# Shaping a minibinder against a NadR/Ttd14 AAA domain-containing protein

Target, from Oxalobacteraceae: MKSMEVNKVVFVGAESTGKSTLALHLASQSNAGFVPEIGRFIWEEKQGQLTADDYVEIAERHRDAEDEAVRQASGRWVFVDTNALTTLLLGLCFGQVTEPAPPALLRYADDCRTRYLHHFVCADDIPYEEEPGVRENAAWRTHIQTLVLEDLDRRGIAYTVLTGTLQARAAKVMEVLSRIEQDRQLKRAAA

Starting 65-residue binder: MDFVFTGDEGIDVMLQILASFRKQIQERIENGDDSEDFEELMKAHRKLIRALLKYLDDNYYEEFR

The predicted pose of the binder on its target:
């Protein structure tokens, strides 16, 4: 039997855009791997006072969790909540740094161009509500969302924006992934 | 301003200005500011981040070519 290719699919966007809920929902429905937002616990523990080294650690632990989820995968998908691209942008917005962004974090953010089959951006079309432990407010949420979209464009990373209900977003994800798989099968047949 | 940097020291200046904007943004949020002036500050902050990322792209990633 041919080995099954395991693909990572990542959801990005600001806080309170439904990334975690969607990623977990899809993982549950598909019996797929799931990688949660590692940095949320560190952010809460340190009350938002993160150093440059903390952001590097967040990115490294997240990448390790992604690699482990791939190794443990019983199906072809791993759904990932955020990545190092977002971690870099948060570090630039909130970090306690007096030096240039750490070279490792710059490299990890750049690696996002090739670590995932596809990026999905969870739209901020859900009204913001302040939650206990949330590290940013509504103004920062909109700010981060804009930066994420701009940086995806700057890096040439293709993405799909998801809007609407959980069910609508989940259906769109599966539609896009099916089209990507079909295109890959056509390219292999033509070779 | 008559303060201009090039090379790696330009990154240090950009980070100092970024920290200043971050402090101003946080102060306005705490004061409940939602004015057009606050929106212009947010736009300036995003422009600075974009400039920093472009500078890093142009000066730290050349060796990947």
């Amino acid at each position: 039997m041919k080995s099954m290719e395991v693909n990572k699919v990542v959801f990005v966007g600001a806080e309170s855009t439904g990334k975690s809920t969607l990623a977990l929902h899809l993982a549950s429905q598909s019996n797929a791997g799931f990688v949660p937002e590692i940095g949320r616990f560190i952010w809460e523990e340190k009350q938002g006072q993160l150093t440059a080294d903390d952001y590097v650690e967040i990115a490294e632990r997240h990448r390790d969790a992604e690699d482990e989820a791939v190794r443990q995968a019983s199906g072809r998908w791993v759904f990932v909540d955020t990545n190092a691209l977002t971690t870099l942008l948060l570090g630039l917005c909130f970090g306690q740094v007096t030096e240039p962004a750490p070279p490792a974090l710059l490299r990890y953010a750049d690696d996002c161009r090739t670590r995932y089959l596809h990026h999905f951006v969870c739209a901020d079309d859900i009204p913001y509500e302040e939650e206990p432990g949330v590290r940013e407010n509504a103004a920062w949420r909109t700010h981060i969302q804009t930066l994420v979209l701009e940086d995806l464009d700057r890096r040439g990373i293709a993405y799909t924006v998801l809007t609407g209900t959980l069910q609508a977003r989940a259906a769109k994800v599966m539609e896009v992934l099916s089209r990507i798989e079909q295109d890959r099968q056509l390219k292999r047949a033509a070779a | 301003m008559d303060f201009v940097f090039t090379g790696d020291e330009g990154i240090d200046v950009m980070l100092q200005i970024l920290a200043s904007f971050r402090k101003q943004i946080q102060e306005r949020i705490e004061n409940g500011d939602d004015s057009e002036d606050f929106e212009e500050l947010m736009k300036a902050h995003r422009k600075l981040i974009r400039a920093l990322l472009k500078y890093l792209d142009d000066n730290y990633y050349e060796e990947f070519r």

Binder helix 1 meets the target's Gly95–Ala101 loop and Trp140, while helix 2 lies against Leu92, Leu106 and the stretch from His143 to Arg154. Throughout, residues numbered above 65 are the target's and the rest are the binder's.

Nothing here is measured: every structure and outcome is a computed prediction. Each variant is built on, and compared with, the best design so far, called the reference.

## Helix 1, from Trp140 to the target loop

Problem: Suppose p.Ile25Thr and p.Ile29Val are introduced. Both isoleucines rest on Trp140, and Ile29 also on Ala139. What happens to binding?

Solution: It is predicted to weaken. Val29 keeps both partners, but Thr25 only grazes Trp140. Smaller side chains, one of them polar, probably cover the indole less well.

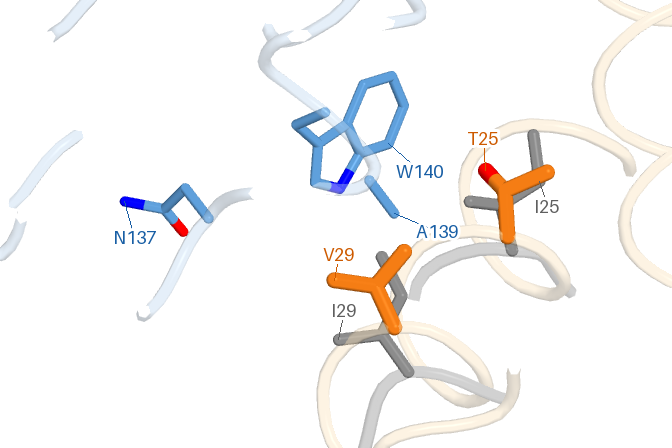
The replacements p.Ile25Thr and p.Ile29Val near Ala139 and Trp140, with old side chains gray, new ones orange and target residues blue. These views use one predicted model apiece and draw its polar contacts as dashes; some don't hold up in repeat predictions, and the text doesn't count them.

Problem: Leu15 touches Glu99, and Leu56 touches Leu106. If the reference acquires p.Leu15Phe and p.Leu56Glu, which way does binding move?

Solution: Upward, by prediction, making this the new reference. Phe15 spans Thr98, Glu99 and Pro100. Glu56 keeps Leu106, reaches Pro100 and hydrogen-bonds to the Ala101 backbone. Holding the loop from both helices may help, though neither replacement is tested alone.

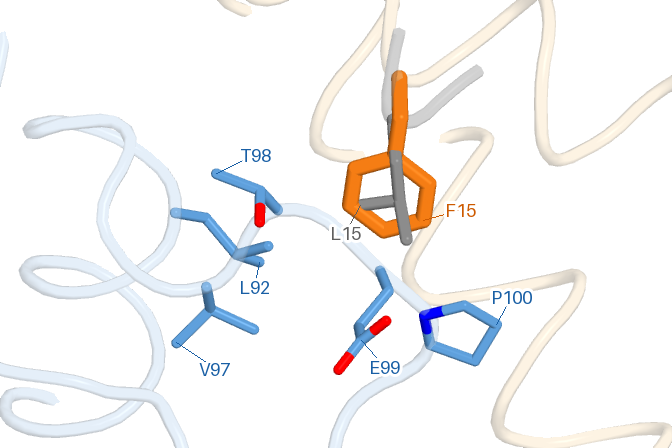
The replacement p.Leu15Phe beside Thr98, Glu99 and Pro100.

Problem: Phe15 covers that loop, Gln26 hydrogen-bonds to Trp140, and Glu62 has no lasting partner. Would p.Phe15Met, p.Gln26Asn and p.Glu62Lys hurt the grip?

Solution: Yes, modelled binding weakens. Asn26 keeps the hydrogen bond and Lys62 stays free, but Met15 loses Pro100. A flexible chain may fit the loop less well than a ring.

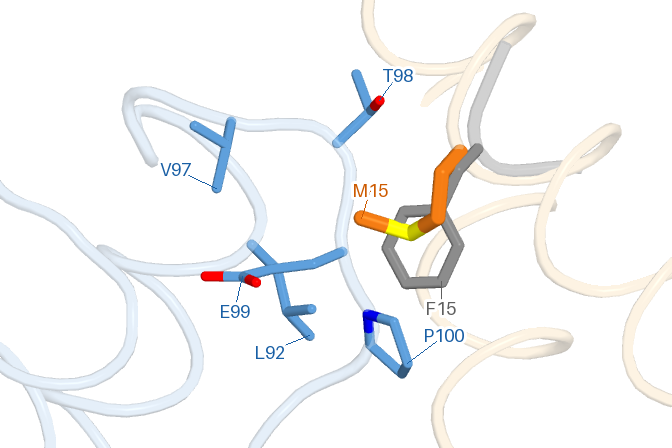
The replacement p.Phe15Met beside Thr98, Glu99 and Pro100.

Problem: Leu18 grazes Leu92, Ala19 is unengaged, and Asp57 forms a salt bridge with Arg154. What do p.Leu18Arg, p.Ala19Leu and p.Asp57Glu do to affinity?

Solution: They lower predicted affinity. Arg18 hydrogen-bonds to the Leu92 and Val97 backbone, Leu19 meets Thr98, and Glu57 pairs with Arg154 and Arg155, while Ile11 loses Pro100. Stripping water from Arg18 may cost more than its bonds repay.

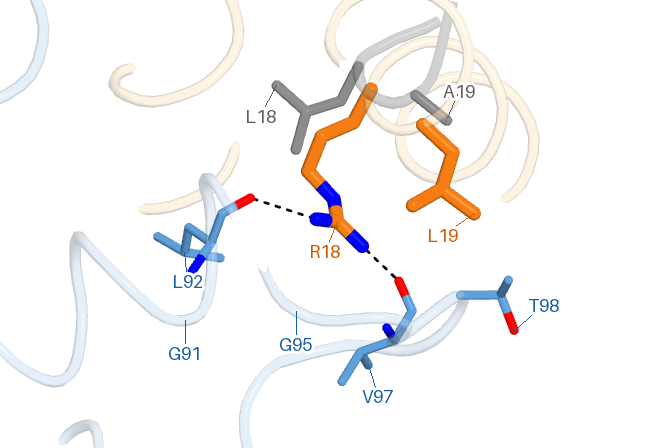
The replacements p.Leu18Arg and p.Ala19Leu near Leu92, Val97 and Thr98.

## The two ends of the interface

Problem: Gln26 bonds to Trp140, Ala44 is free, and Tyr60 lies on Pro103 and Arg107, hydrogen-bonding to the latter. Does the variant with p.Gln26Asn, p.Ala44Met and p.Tyr60Asp show enhanced affinity?

Solution: No, computed affinity is diminished. Asn26 retains its bond, but neither Met44 nor Asp60 engages the target. Losing the tyrosine's broad ring is a plausible cause.

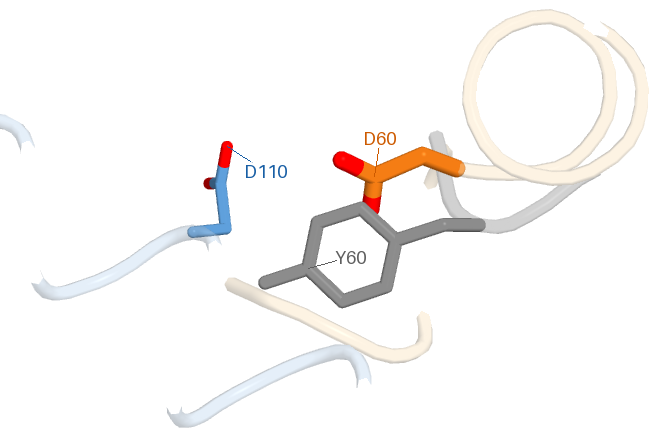
The replacement p.Tyr60Asp with Asp110, the old binder laid onto the new pose.

Problem: Gln26 bonds to Trp140, Ile29 touches Glu136, Ala139 and Trp140, and Glu30 sits near the like-charged Glu136. Should I worry about p.Gln26Arg, p.Ile29Thr and p.Glu30Asp?

Solution: Yes, binding is predicted to worsen greatly. Arg26 finds no stable partner, Thr29 keeps only Glu136, and Asp30 just brushes it. Loosening the hold around Trp140 probably explains the drop.

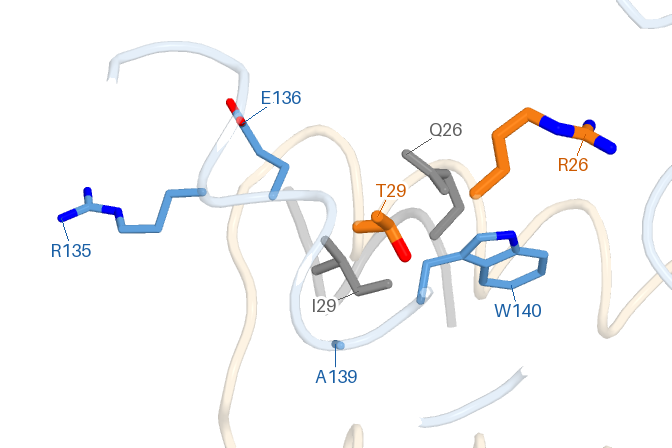
The replacements p.Gln26Arg and p.Ile29Thr near Glu136, Ala139 and Trp140.

Problem: Ile11 rests on Pro100, while Lys54 skims Arg154 and Glu63 skims Pro103. Suppose p.Ile11Leu, p.Lys54Tyr and p.Glu63Asp are introduced: what happens?

Solution: Binding is expected to weaken. Tyr54 lies against Arg154 and hydrogen-bonds to Asp151, but Leu11 and Asp63 disengage, and Arg46 loses its salt bridge with Glu150. These losses may outweigh the gain.

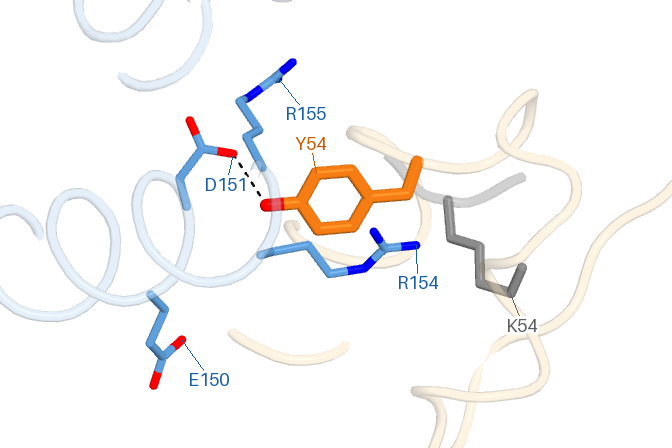
The replacement p.Lys54Tyr beside Asp151 and Arg154.

## Around Phe94 and Arg154

Problem: Arg22 touches Phe94 and Trp140 and bonds to the Phe94 backbone, Glu30 neighbours Glu136, and Asp57 pairs with Arg154. With p.Arg22Gly, p.Glu30Lys and p.Asp57Glu, which way does binding move?

Solution: Predicted binding stays about flat, so the reference stands. Gly22 merely brushes Cys93, and Gln26 loses its Trp140 bond. Better charge matching may compensate, as Lys30 grazes Glu136 and Glu57 reaches both Arg154 and Arg155.

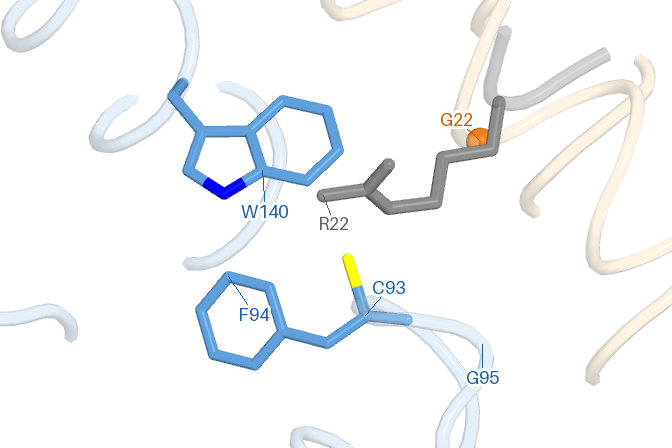
The replacement p.Arg22Gly near Cys93, Phe94 and Trp140.

Problem: Phe15 spans Thr98 to Pro100, and Leu18 skims Leu92. Would p.Phe15Met and p.Leu18Arg hurt the grip?

Solution: Yes, modelled binding weakens. Met15 keeps the same loop partners, while Arg18 makes only glancing contacts around Leu92 and the loop. A poorly satisfied charge, the missing ring, or both could be responsible.

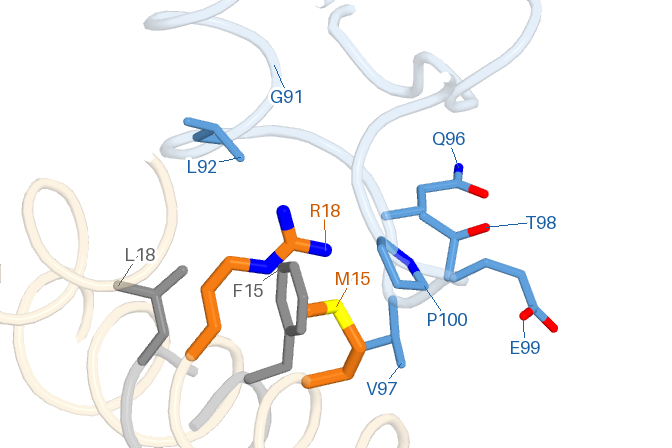
The replacements p.Phe15Met and p.Leu18Arg near Leu92 and Gln96 to Pro100.

Problem: Arg22 contacts Phe94 and Trp140, Ile25 contacts Trp140, and Asp57 pairs with Arg154. What do p.Arg22Ile, p.Ile25Val and p.Asp57Gly do to affinity?

Solution: They lower computed affinity sharply. Ile22 lies along Cys93 to Gly95 and Val25 keeps Trp140, but Gln26 loses its bond and Gly57 has no partner. Glycine removes the salt bridge and may also destabilize helix 2.

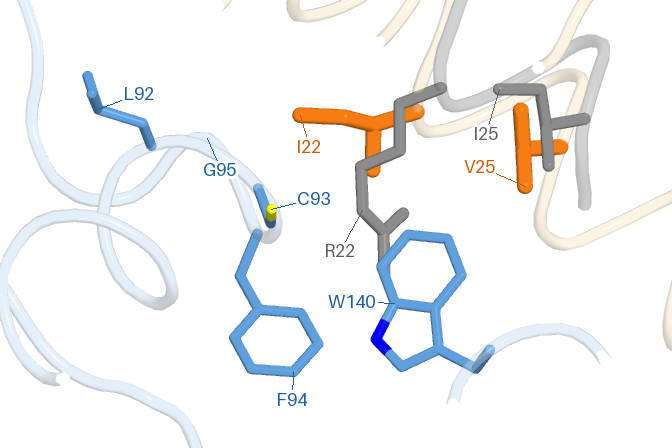
The replacements p.Arg22Ile and p.Ile25Val near Phe94 and Trp140.

Problem: Phe21 has no lasting target contact, and Asp57 pairs with Arg154. Does the variant with p.Phe21Leu and p.Asp57Glu show enhanced affinity?

Solution: No, predicted affinity is comparable, and the reference stays. Leu21 remains free, while the longer Glu57 reaches Arg154 and Arg155. The extra bridge seems to add little, perhaps because water competes for it.

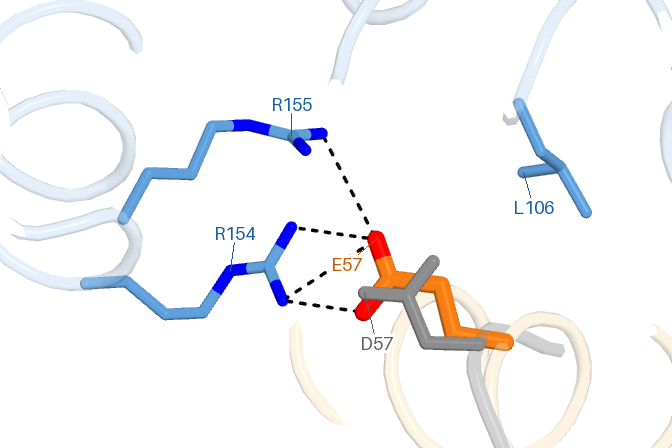
The replacement p.Asp57Glu beside Arg154 and Arg155.

## The loop edge and helix 2

Problem: Leu18 lightly touches Leu92, and Ala19 has no partner. Should I worry about p.Leu18Arg and p.Ala19Leu?

Solution: Yes, binding is predicted to worsen. Arg18 bonds to the backbone of Leu92, Gly95 and Val97, and Leu19 skims the loop, but Arg22 loses Trp140 and Arg46 loses Glu150. Added bulk here may disturb the fit elsewhere.

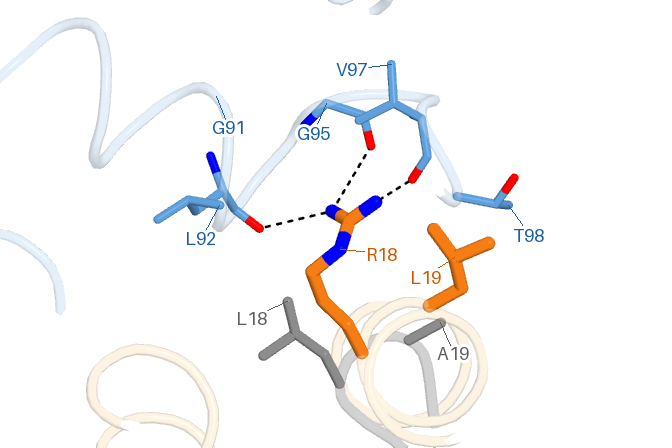
The replacements p.Leu18Arg and p.Ala19Leu near Leu92, Gly95 and Val97.

Problem: Ala19 is free, while Tyr60 holds Pro103 and Arg107. Suppose p.Ala19Leu and p.Tyr60Asp are introduced: what happens?

Solution: Binding is expected to weaken. Leu19 meets Gly95, but Asp60 disengages, and both Ile11 and Phe15 lose Pro100. Aspartate again appears too short to stand in for tyrosine, though Leu19 may share the blame.

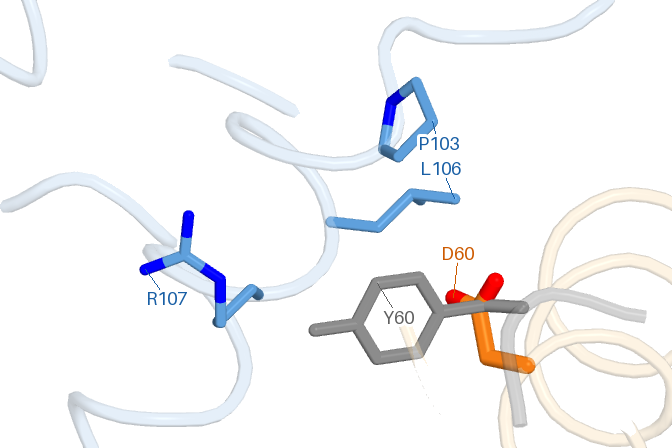
The replacement p.Tyr60Asp near Pro103, Leu106 and Arg107.

Problem: Phe15 covers the loop and Phe64 touches Arg107. Arg46 lies along His143, Thr146 and Leu147, bonding to His143 and pairing with Glu150. With p.Phe15Gln, p.Arg46Asn and p.Phe64Asp, which way does binding move?

Solution: Steeply downward, by prediction. The binder cannot be placed reliably, so its new contacts are unknown. Shortening the arginine and removing both rings may loosen too many regions at once.

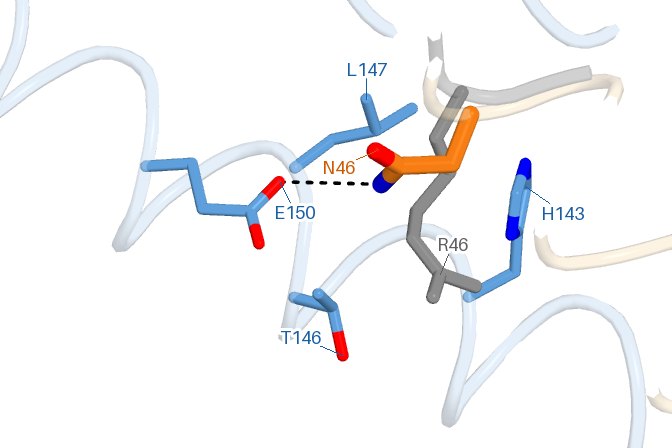
The replacement p.Arg46Asn with His143, Thr146, Leu147 and Glu150.

Problem: Phe15 spans Thr98 to Pro100; Ile29 touches Glu136, Ala139 and Trp140; Glu56 holds Pro100, Ala101 and Leu106. Would p.Phe15Gln, p.Ile29Leu and p.Glu56Lys hurt the grip?

Solution: Yes, modelled binding weakens. Gln15 loses Thr98, Leu29 loses Glu136, and Lys56 keeps only Leu106. Lysine's side chain cannot accept a hydrogen bond, which may explain the release of Ala101.

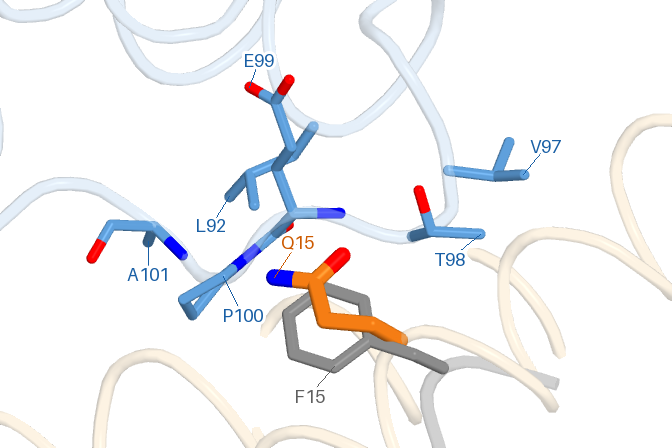
The replacement p.Phe15Gln beside Thr98, Glu99 and Pro100.

Problem: Met42 rests on His143, Lys54 grazes Arg154, and Asp57 pairs with that arginine. What do p.Met42Gln, p.Lys54Asp and p.Asp57Glu do to affinity?

Solution: They raise predicted affinity, and this variant becomes the reference. Gln42 keeps His143, Asp54 forms a salt bridge with Arg154, and Glu57 pairs with Arg154 and Arg155. Since earlier Glu57 variants show no gain, the charge reversal at 54 is a plausible contributor, although it is not isolated.

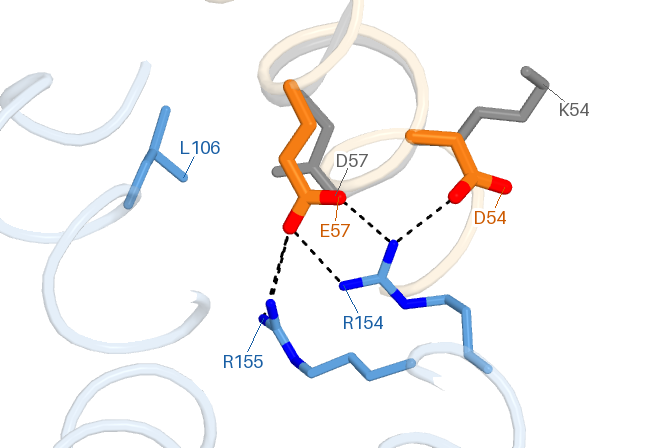
The replacements p.Lys54Asp and p.Asp57Glu beside Arg154 and Arg155.

## The whole interface

The best design overall: MDFVFTGDEGIDVMFQILASFRKQIQERIENGDDSEDFEELQKAHRKLIRALLDYEEDNYYEEFR

It carries p.Leu15Phe, p.Met42Gln, p.Lys54Asp, p.Leu56Glu and p.Asp57Glu. Its interface is confidently modelled, and its predicted binding is far better than the starting binder's.

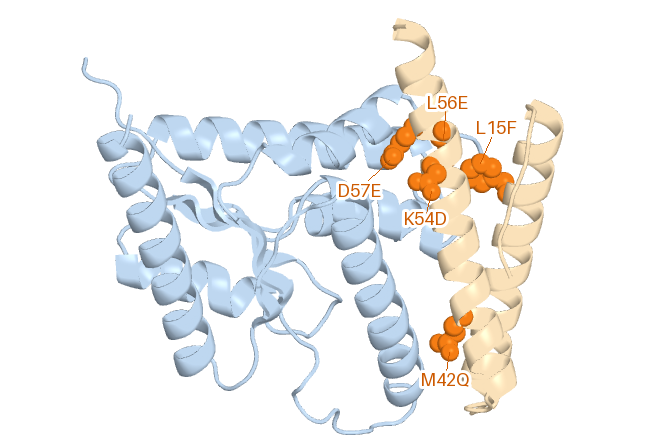
The final complex, with the target pale blue, the binder pale orange and side chains that differ from the start as orange spheres.

Because replacements come in groups, preferences at single positions remain inferences. At the target loop, the predictions favor Ile11, an aromatic ring at 15 and a glutamate at 56 that reaches the backbone. Around Trp140, they favor isoleucines at 25 and 29 beside a hydrogen-bonding Gln26. Along helix 2, they favor a long, positive Arg46 by His143 and Glu150, acids at 54 and 57 facing Arg154 and Arg155, and Tyr60 against Pro103 and Arg107.

They disfavor arginine at 18, leucine at 19, threonine beside Trp140, lysine at 56, glycine at 57 and aspartate at 60.